# Shaping a minibinder against a VapC toxin

The target is a VapC family toxin from a type II toxin-antitoxin system of Desulfovibrionaceae, possibly a single domain of that protein. The binder is a helical miniprotein of 81 residues.

Target sequence: MRPIILDASVAAKWFTSEPGGDAAAAYMRSGIDLYAPDFFLIEMDNLLAKFVRRGDMTRLEAEEARETLAGQPILYFETSELRDHAWEIATMTGRAMYDCLYVALAVALEGVMVTADARLAQGLMGTPFGEYVELTG

Starting binder: MSEEEKRKLREELRKLIYSNDLPPELQKKIEKVIEKFGVEEAAEFLMFLLKLGFDLGKKVPGDYEEVEEKAKEIYEKLKKQ

This is the structural model for those sequences.
Amino acid sequence: MRPIILDASVAAKWFTSEPGGDAAAAYMRSGIDLYAPDFFLIEMDNLLAKFVRRGDMTRLEAEEARETLAGQPILYFETSELRDHAWEIATMTGRAMYDCLYVALAVALEGVMVTADARLAQGLMGTPFGEYVELTG
Amino acid sequence: MSEEEKRKLREELRKLIYSNDLPPELQKKIEKVIEKFGVEEAAEFLMFLLKLGFDLGKKVPGDYEEVEEKAKEIYEKLKKQ
């Protein structure tokens, strides 16, 4: 099975009632090897802080979510090692640097970035990087 | 650019990837890009993949610096008006 590069948009569904939560939960429970740039941790913290600010979570619930995430067997790659490659992808495709960190990792591992961001997936389909991104619900 | 010039550059890119013993999986990736998107995209993608392998240090065995430079030359020819 191809390595799965986990996008924050998919992992966020682990902690919300948003559509697509069942598909996202499959990645958590399946024993599938998951990979991400270490920037993923900052993105997840940012999302959880946003949920607290909006009243969607208490601070205690958000801390529990952070602990649950820390318990997941995700293999992290240093963003600093991906940065220059993400820059190349971003300037080749017009996608945001943050997204291109994940794409660079997917290419490096011969894997696939799974994302809930339809605009990202669509924007990459017309490029050679489209084979490294999969839209999930 | 004319269809004949594009054909010639496509042949040049293929010669580059096969004559330098690039890994077969890399050759397949570049062939897919040529077929699906064209020679400009393929040359640019080849340069990207070679840089990625070199910078990550151990994923693409061999020294492909000359291949990267030749791919850049092909890409630059495509971008000239």

The target's site has a helical face, including His85, Glu88, Ile89, Met92, Val107 and Ala108, with Phe77 on a nearby strand and a loop contributing Gly126, Thr127, Pro128 and Phe129. The binder lays its third helix along the helical face and its second against the loop.

Every structure and change in binding described here is computed, not measured. Each mutant is made from the running best, initially the starting binder, and compared with it. All replacements are in the binder.

## 1. Phe48→Trp

With Phe48→Trp, predicted affinity falls sharply. The original ring, on helix 3, nestles among the target's His85, Glu88, Ile89, Val107 and Phe129. With tryptophan there, the binder cannot be placed reliably, which suggests that the larger indole does not fit. Phe48 stays.

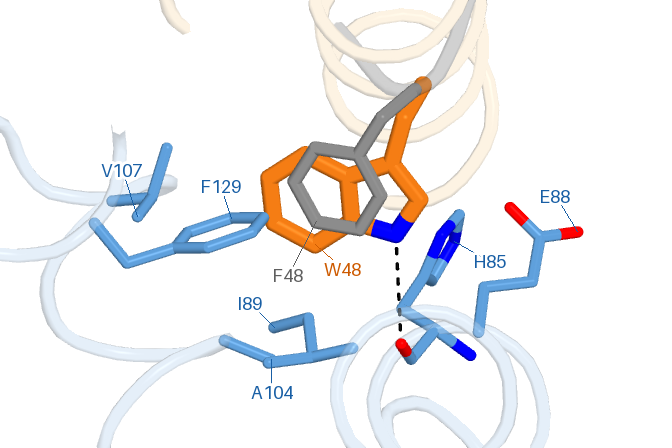
Phe48→Trp near target His85, Ile89 and Phe129, with the old side chain gray, the new one orange and target residues blue. The close-ups each come from a single predicted structure, whose polar contacts are dashed; the description keeps to bonds found in a majority of the models.

## 2. Phe48→Asn and Leu56→Val

Phe48→Asn with Leu56→Val has a strongly negative predicted effect. Asparagine puts a small polar amide where a ring lay, and valine shortens the side chain that reached the target's Ala108. No dependable complex emerges. Both replacements remove nonpolar surface, either could contribute, and neither is kept.

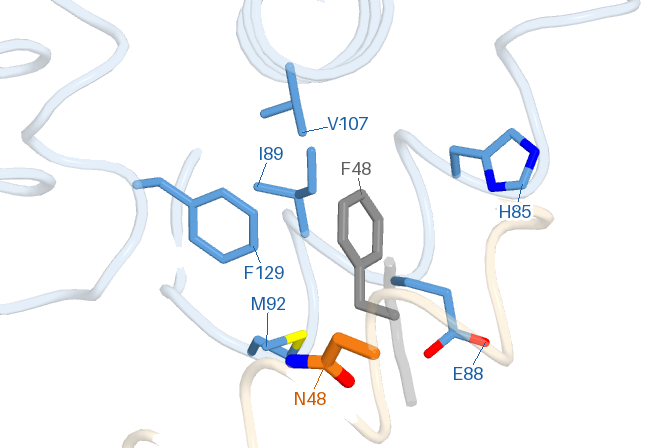
Phe48→Asn, laid onto the earlier design's pose, near target His85, Ile89 and Phe129.

## 3. Glu44→Trp and Leu56→Phe

Glu44→Trp and Leu56→Phe are made together, and computed binding goes up. Both lie on helix 3. Glu44 touched only the target's Met92, whereas tryptophan also covers Glu88 and Phe129. Leu56 met only Ala108, whereas phenylalanine also reaches the target's Phe77 and Leu82.

The rings probably bury nonpolar surface that the smaller residues left open, though their shares cannot be separated. This mutant becomes the running best.

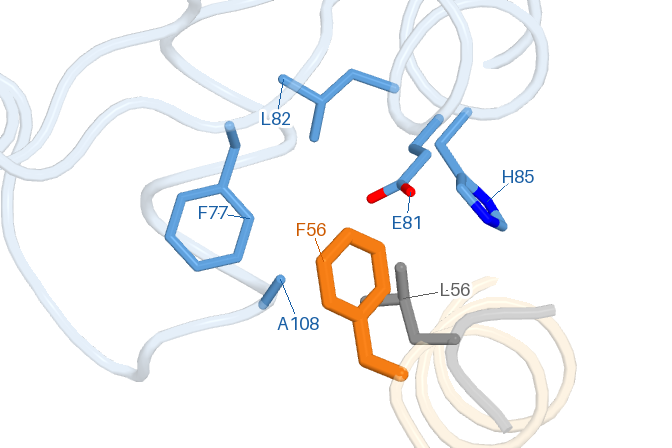
Leu56→Phe near target Phe77, Leu82 and Ala108.

## 4. Phe48→Asn and Tyr75→Lys

Predicted affinity falls steeply when Phe48→Asn accompanies Tyr75→Lys. Tyr75, on helix 4, only grazed the target's Met92, while Phe48 lay against His85, Glu88, Ile89 and Phe129. The mutant's position on the target is uncertain. Losing the central ring is the likelier cause, although Asn48 is never tested alone. The pair is dropped.

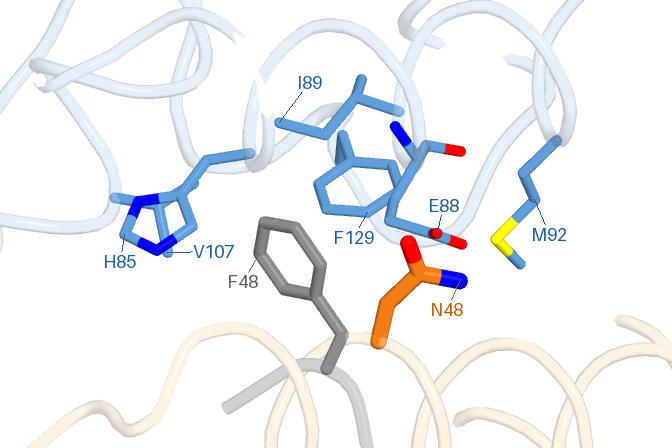
Phe48→Asn near target His85, Glu88, Ile89 and Phe129.

## 5. Phe45→Ala and Phe48→Leu

Combining Phe45→Ala with Phe48→Leu sends computed binding far down. Phe45, on helix 3, rested on the target's Pro128 and Phe129, and alanine leaves just a methyl group in its place. Leucine keeps position 48 hydrophobic but lacks a flat face. No trustworthy binding mode remains, perhaps because both rings beside the target's Phe129 vanish at once. Neither replacement survives.

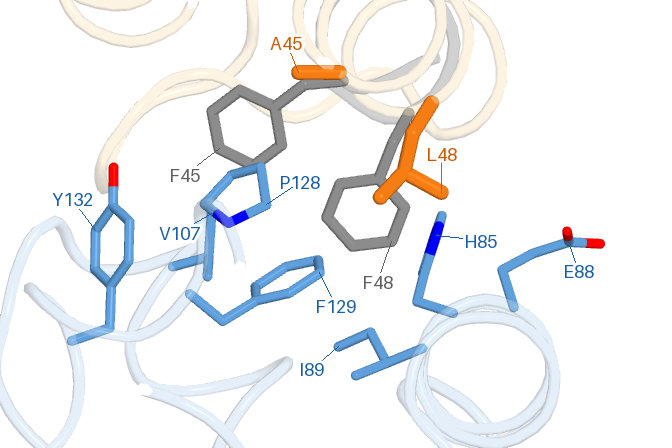
Phe48→Leu and Phe45→Ala, laid onto the earlier design's pose, near target Ile89, Pro128 and Phe129.

## 6. Lys51→Thr

The predicted effect of Lys51→Thr is large and negative. Both side chains touch the target's His85 from helix 3, so the contacts do not explain it. Threonine branches at its beta carbon, which suits helices poorly, and it removes a positive charge near the target's Glu88, with which Lys51 paired in the starting design. Either might matter. Lysine stays.

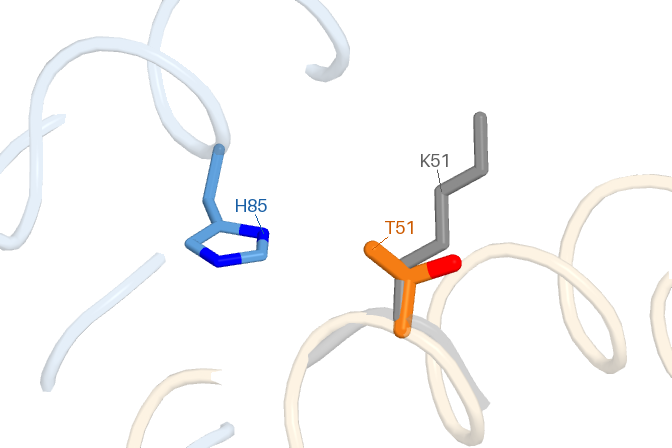
Lys51→Thr beside target His85.

## 7. Glu41→Gly and Phe45→Tyr

Under Glu41→Gly and Phe45→Tyr, predicted affinity falls a long way. Glu41 only brushed the target's Pro128, while Phe45 sat against Pro128 and Phe129. The mutant has no well-defined placement. Glycine may loosen helix 3, or tyrosine may press a hydroxyl into a nonpolar contact. Both are discarded.

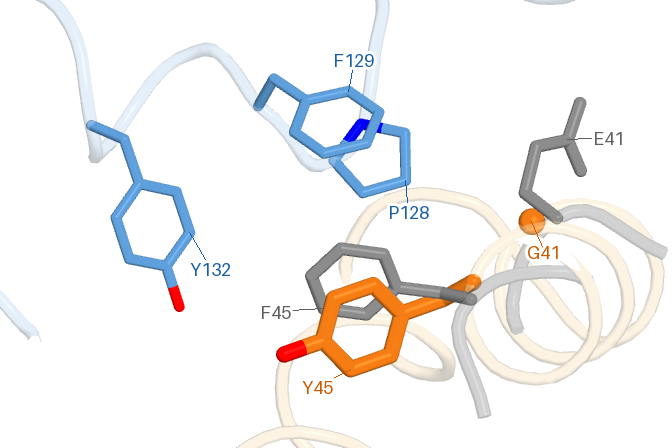
Phe45→Tyr and Glu41→Gly, laid onto the earlier design's pose, near target Pro128, Phe129 and Tyr132.

## 8. Phe37→His and Phe56→Tyr

Computed binding goes down with Phe37→His and Phe56→Tyr. On helix 2, histidine keeps phenylalanine's contacts with the target's Gly126, Thr127 and Pro128 and adds hydrogen bonds to the backbone of Gly126 and Thr127. Tyr56, however, loses steady contact with the target, leaving Phe77, Leu82 and Ala108.

That patch may have no place for a hydroxyl, though His37 could carry its own cost. New hydrogen bonds do not guarantee a net gain, and the running best is unchanged.

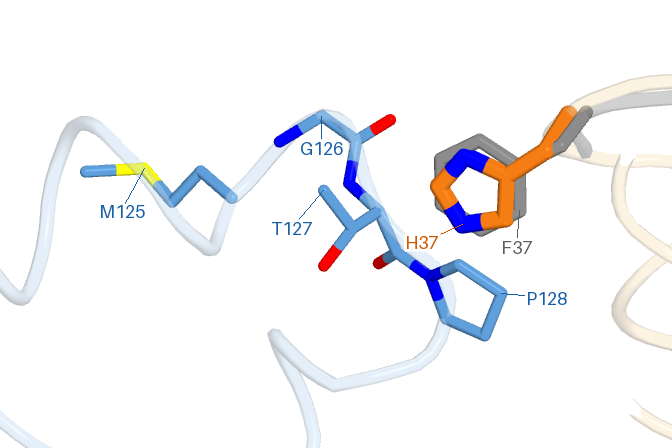
Phe37→His near target Gly126, Thr127 and Pro128.

## 9. Phe48→Arg and Lys51→His

Phe48→Arg plus Lys51→His has a severely negative predicted effect. Both original residues leaned on the target's His85, and the mutant cannot be positioned with any certainty. Arginine might seem a partner for the target's Glu88, but burying its charge beside Ile89 and Phe129 is probably costly. Lys51 is lost too, so the cause is unresolved. The pair is set aside.

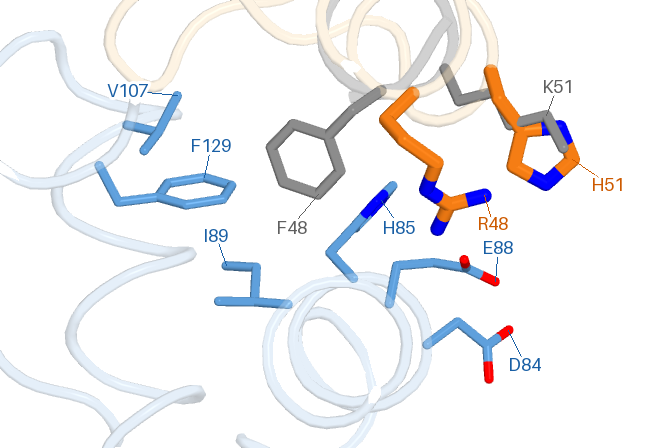
Phe48→Arg and Lys51→His, laid onto the earlier design's pose, near target His85, Glu88 and Ile89.

## 10. Val33→Leu and Phe45→Ala

Predicted affinity falls heavily with Val33→Leu and Phe45→Ala. Val33, on helix 2, and Phe45 both touched the target's Pro128, and no reliable complex forms without them. The extra carbon of leucine seems unlikely to fill the space left by an entire ring, and it could itself crowd the proline. Neither is adopted.

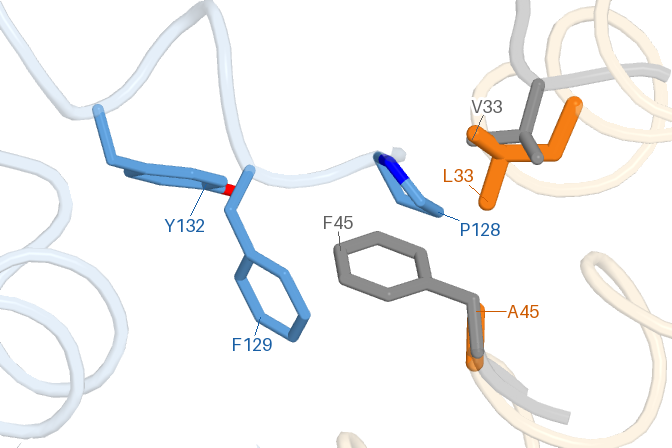
Phe45→Ala and Val33→Leu near target Pro128, Phe129 and Tyr132.

## 11. Val33→Leu and Phe45→Gln

When Val33→Leu is paired with Phe45→Gln, computed binding goes down drastically, and the binder's placement is again in doubt. Glutamine is longer than alanine, but its polar tip is a poor chemical match for the target's Pro128 and Phe129. Every mutant lacking Phe45 has fared badly, though always with a second replacement. Val33 and Phe45 remain.

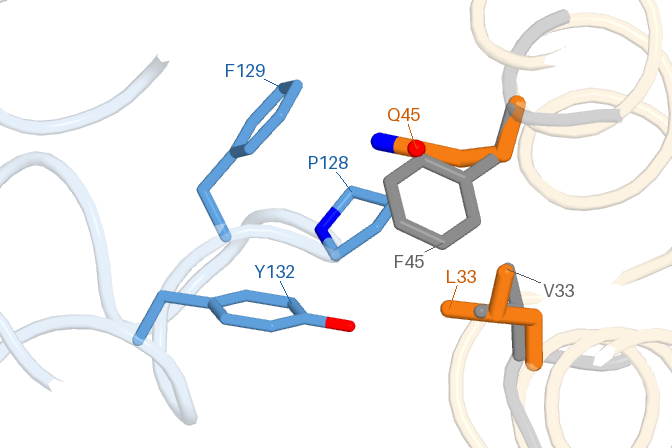
Phe45→Gln and Val33→Leu, laid onto the earlier design's pose, near target Pro128 and Phe129.

## 12. Phe37→Val and Glu41→Phe

The predicted effect of Phe37→Val with Glu41→Phe is markedly negative. Valine still meets the target's Gly126, Thr127 and Pro128, and Phe41 settles against Met92 and Pro128, where glutamate made only glancing contact. These partners alone do not account for the loss. Valine may cover the loop less fully, or the glutamate's charge may matter. Both replacements are dropped.

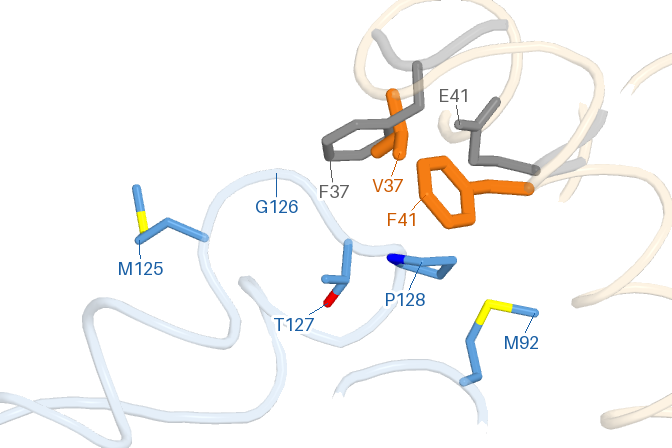
Phe37→Val and Glu41→Phe near target Met92, Gly126, Thr127 and Pro128.

## 13. Glu41→Lys and Phe48→Tyr

With Glu41→Lys and Phe48→Tyr, predicted affinity falls greatly. Lys41 touches the target's Pro128 and hydrogen-bonds to the backbone of Gly126, while Tyr48 keeps the neighbours that phenylalanine had. Elsewhere, the binder's Lys58 loses its hydrogen bond to the backbone of the target's Ala108. A buried hydroxyl might shift the helix, but the charge reversal at 41 could equally be responsible. The running best stands.

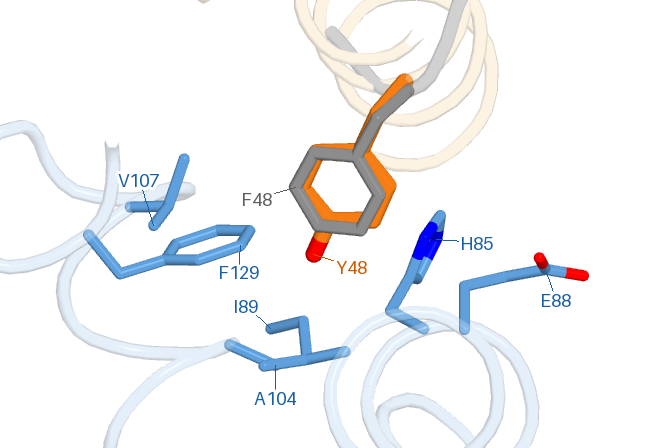
Phe48→Tyr near target His85, Glu88, Ile89 and Phe129.

## 14. Leu52→Asn

Leu52→Asn alone takes computed binding far down. Leucine, on helix 3, fitted against the target's His85, Val107 and Ala108, and asparagine yields no convincing complex. The two are similar in shape, so polarity is the likely problem: an amide gives up water here and gets little in return. Leu52 is retained.

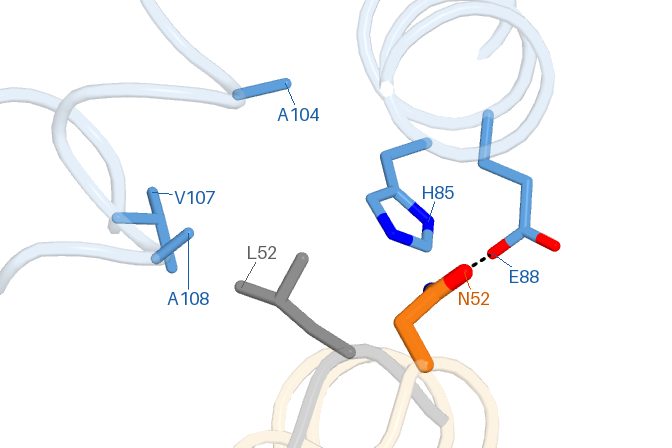
Leu52→Asn near target His85, Val107 and Ala108.

## 15. Glu41→Arg

Glu41→Arg has a large negative predicted effect. Arginine lies against the target's Met92, whereas glutamate skimmed Pro128, an exchange too modest to explain the result. Mutants with glycine, phenylalanine or lysine here also fared badly, and all lack the carboxylate. Glu41, which stays, may help through overall charge or by stabilising the binder's helix.

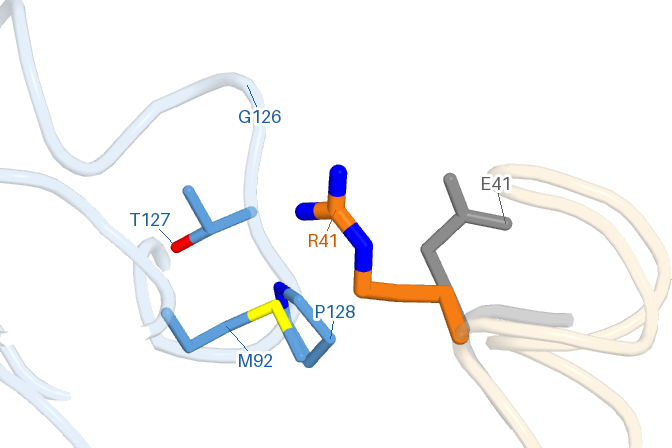
Glu41→Arg near target Met92, Gly126 and Pro128.

## 16. Glu68→Lys

Predicted affinity rises with Glu68→Lys. Neither residue, on helix 4, makes lasting contact with the target. The binder's Lys58, in a loop, does gain a hydrogen bond to the backbone of the target's Val107 and a contact with Ala108. The effect is presumably indirect, through a shift of that loop or better charge balance with an acidic target. Lys68 joins the running best.

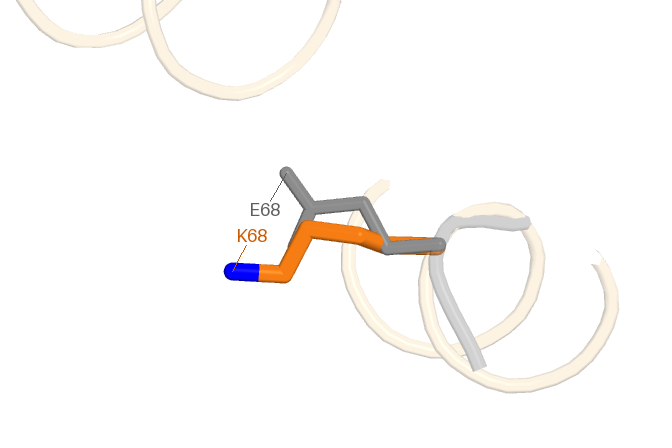
Glu68→Lys, with no target residue close enough to be drawn.

## 17. Leu26→Met and Gly62→Lys

For Leu26→Met with Gly62→Lys, the predicted effect is positive. Position 26, on helix 2, and position 62, in a loop, have no steady target partner before or after. The binder's Lys58 even stops resting against the target's Ala108, so the contacts offer no explanation. Altered internal packing or the added positive charge might help. Both replacements are carried forward.

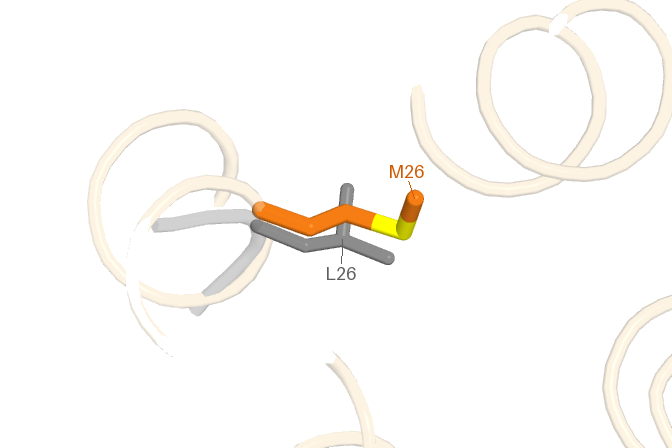
Leu26→Met, with no target residue near enough to be drawn.

## 18. Asp55→Gln

Computed binding goes down with Asp55→Gln. Like aspartate, glutamine reaches from helix 3 to touch and hydrogen-bond with the target's His85. It adds a hydrogen bond to the backbone of the target's Glu81, and the binder's Lys51 gains a salt bridge with Glu88. These gains leave the loss unexplained, though a short, charged carboxylate may be the better partner for histidine. Asp55 stays.

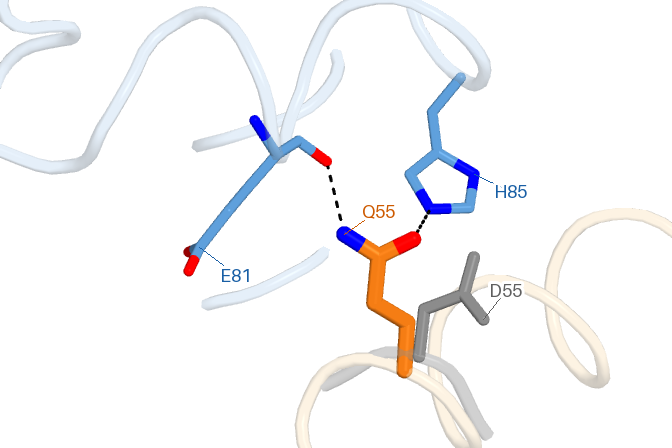
Asp55→Gln near target Glu81 and His85.

## 19. Leu52→Ile

Leu52→Ile leaves predicted affinity essentially unchanged. Isoleucine keeps the contacts with the target's His85, Val107 and Ala108 and adds Ala104, while the binder's Lys58 loses its hydrogen bond to the Ala108 backbone. Set beside the asparagine result, this suggests that nonpolar character matters more here than exact branching. The running best keeps leucine.

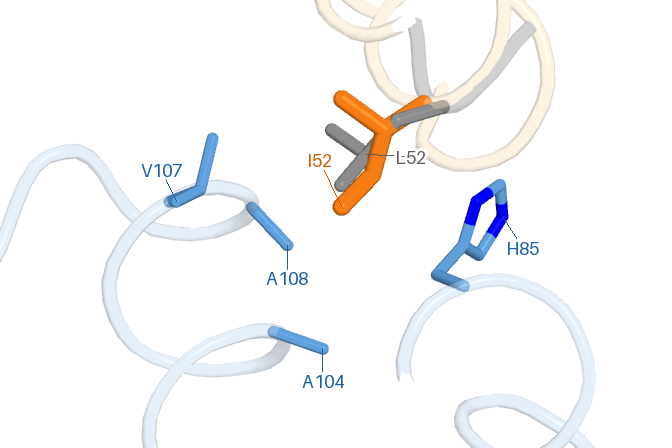
Leu52→Ile near target His85, Ala104, Val107 and Ala108.

## The best design

The overall best is mutant 17, carrying Leu26→Met, Glu44→Trp, Leu56→Phe, Gly62→Lys and Glu68→Lys. Its predicted affinity is far above that of the start, and its interface is modelled with confidence.

Final binder: MSEEEKRKLREELRKLIYSNDLPPEMQKKIEKVIEKFGVEEAAWFLMFLLKLGFDFGKKVPKDYEEVKEKAKEIYEKLKKQ

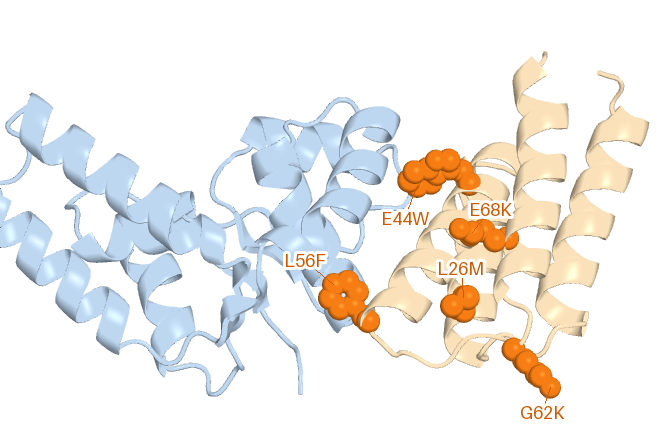
The whole final complex, with the target pale blue, the binder pale orange and side chains that differ from the start as orange spheres.

## What this target wants from a binder

The predictions favor a nonpolar stripe along binder helix 3. At its centre, Phe48 meets the target's His85, Glu88, Ile89, Val107 and Phe129, and position 52 takes leucine or isoleucine against Val107 and Ala108. Trp44 and Phe56, favored as a pair, extend the stripe toward the target's Met92 and Phe129 at one end and Phe77 and Leu82 at the other. The binder's Val33, Phe37 and Phe45 cover the target loop around Pro128, though none is tested alone.

Around this core, the predictions favor keeping binder Glu41, Lys51 and Asp55, the last hydrogen-bonded to the target's His85. In the final model, binder Lys29 and Lys58 form salt bridges with target Glu110, as Lys32 does with Glu131. Away from the interface, Lys68 and the combination of Met26 and Lys62 also improve computed binding.

The clearest things to avoid are tryptophan at 48, asparagine at 52, threonine at 51, arginine at 41 and, less severely, glutamine at 55. Evidence from paired replacements also argues against shrinking the rings at 37, 45, 48 and 56 or making them more polar, even when a new hydrogen bond is on offer.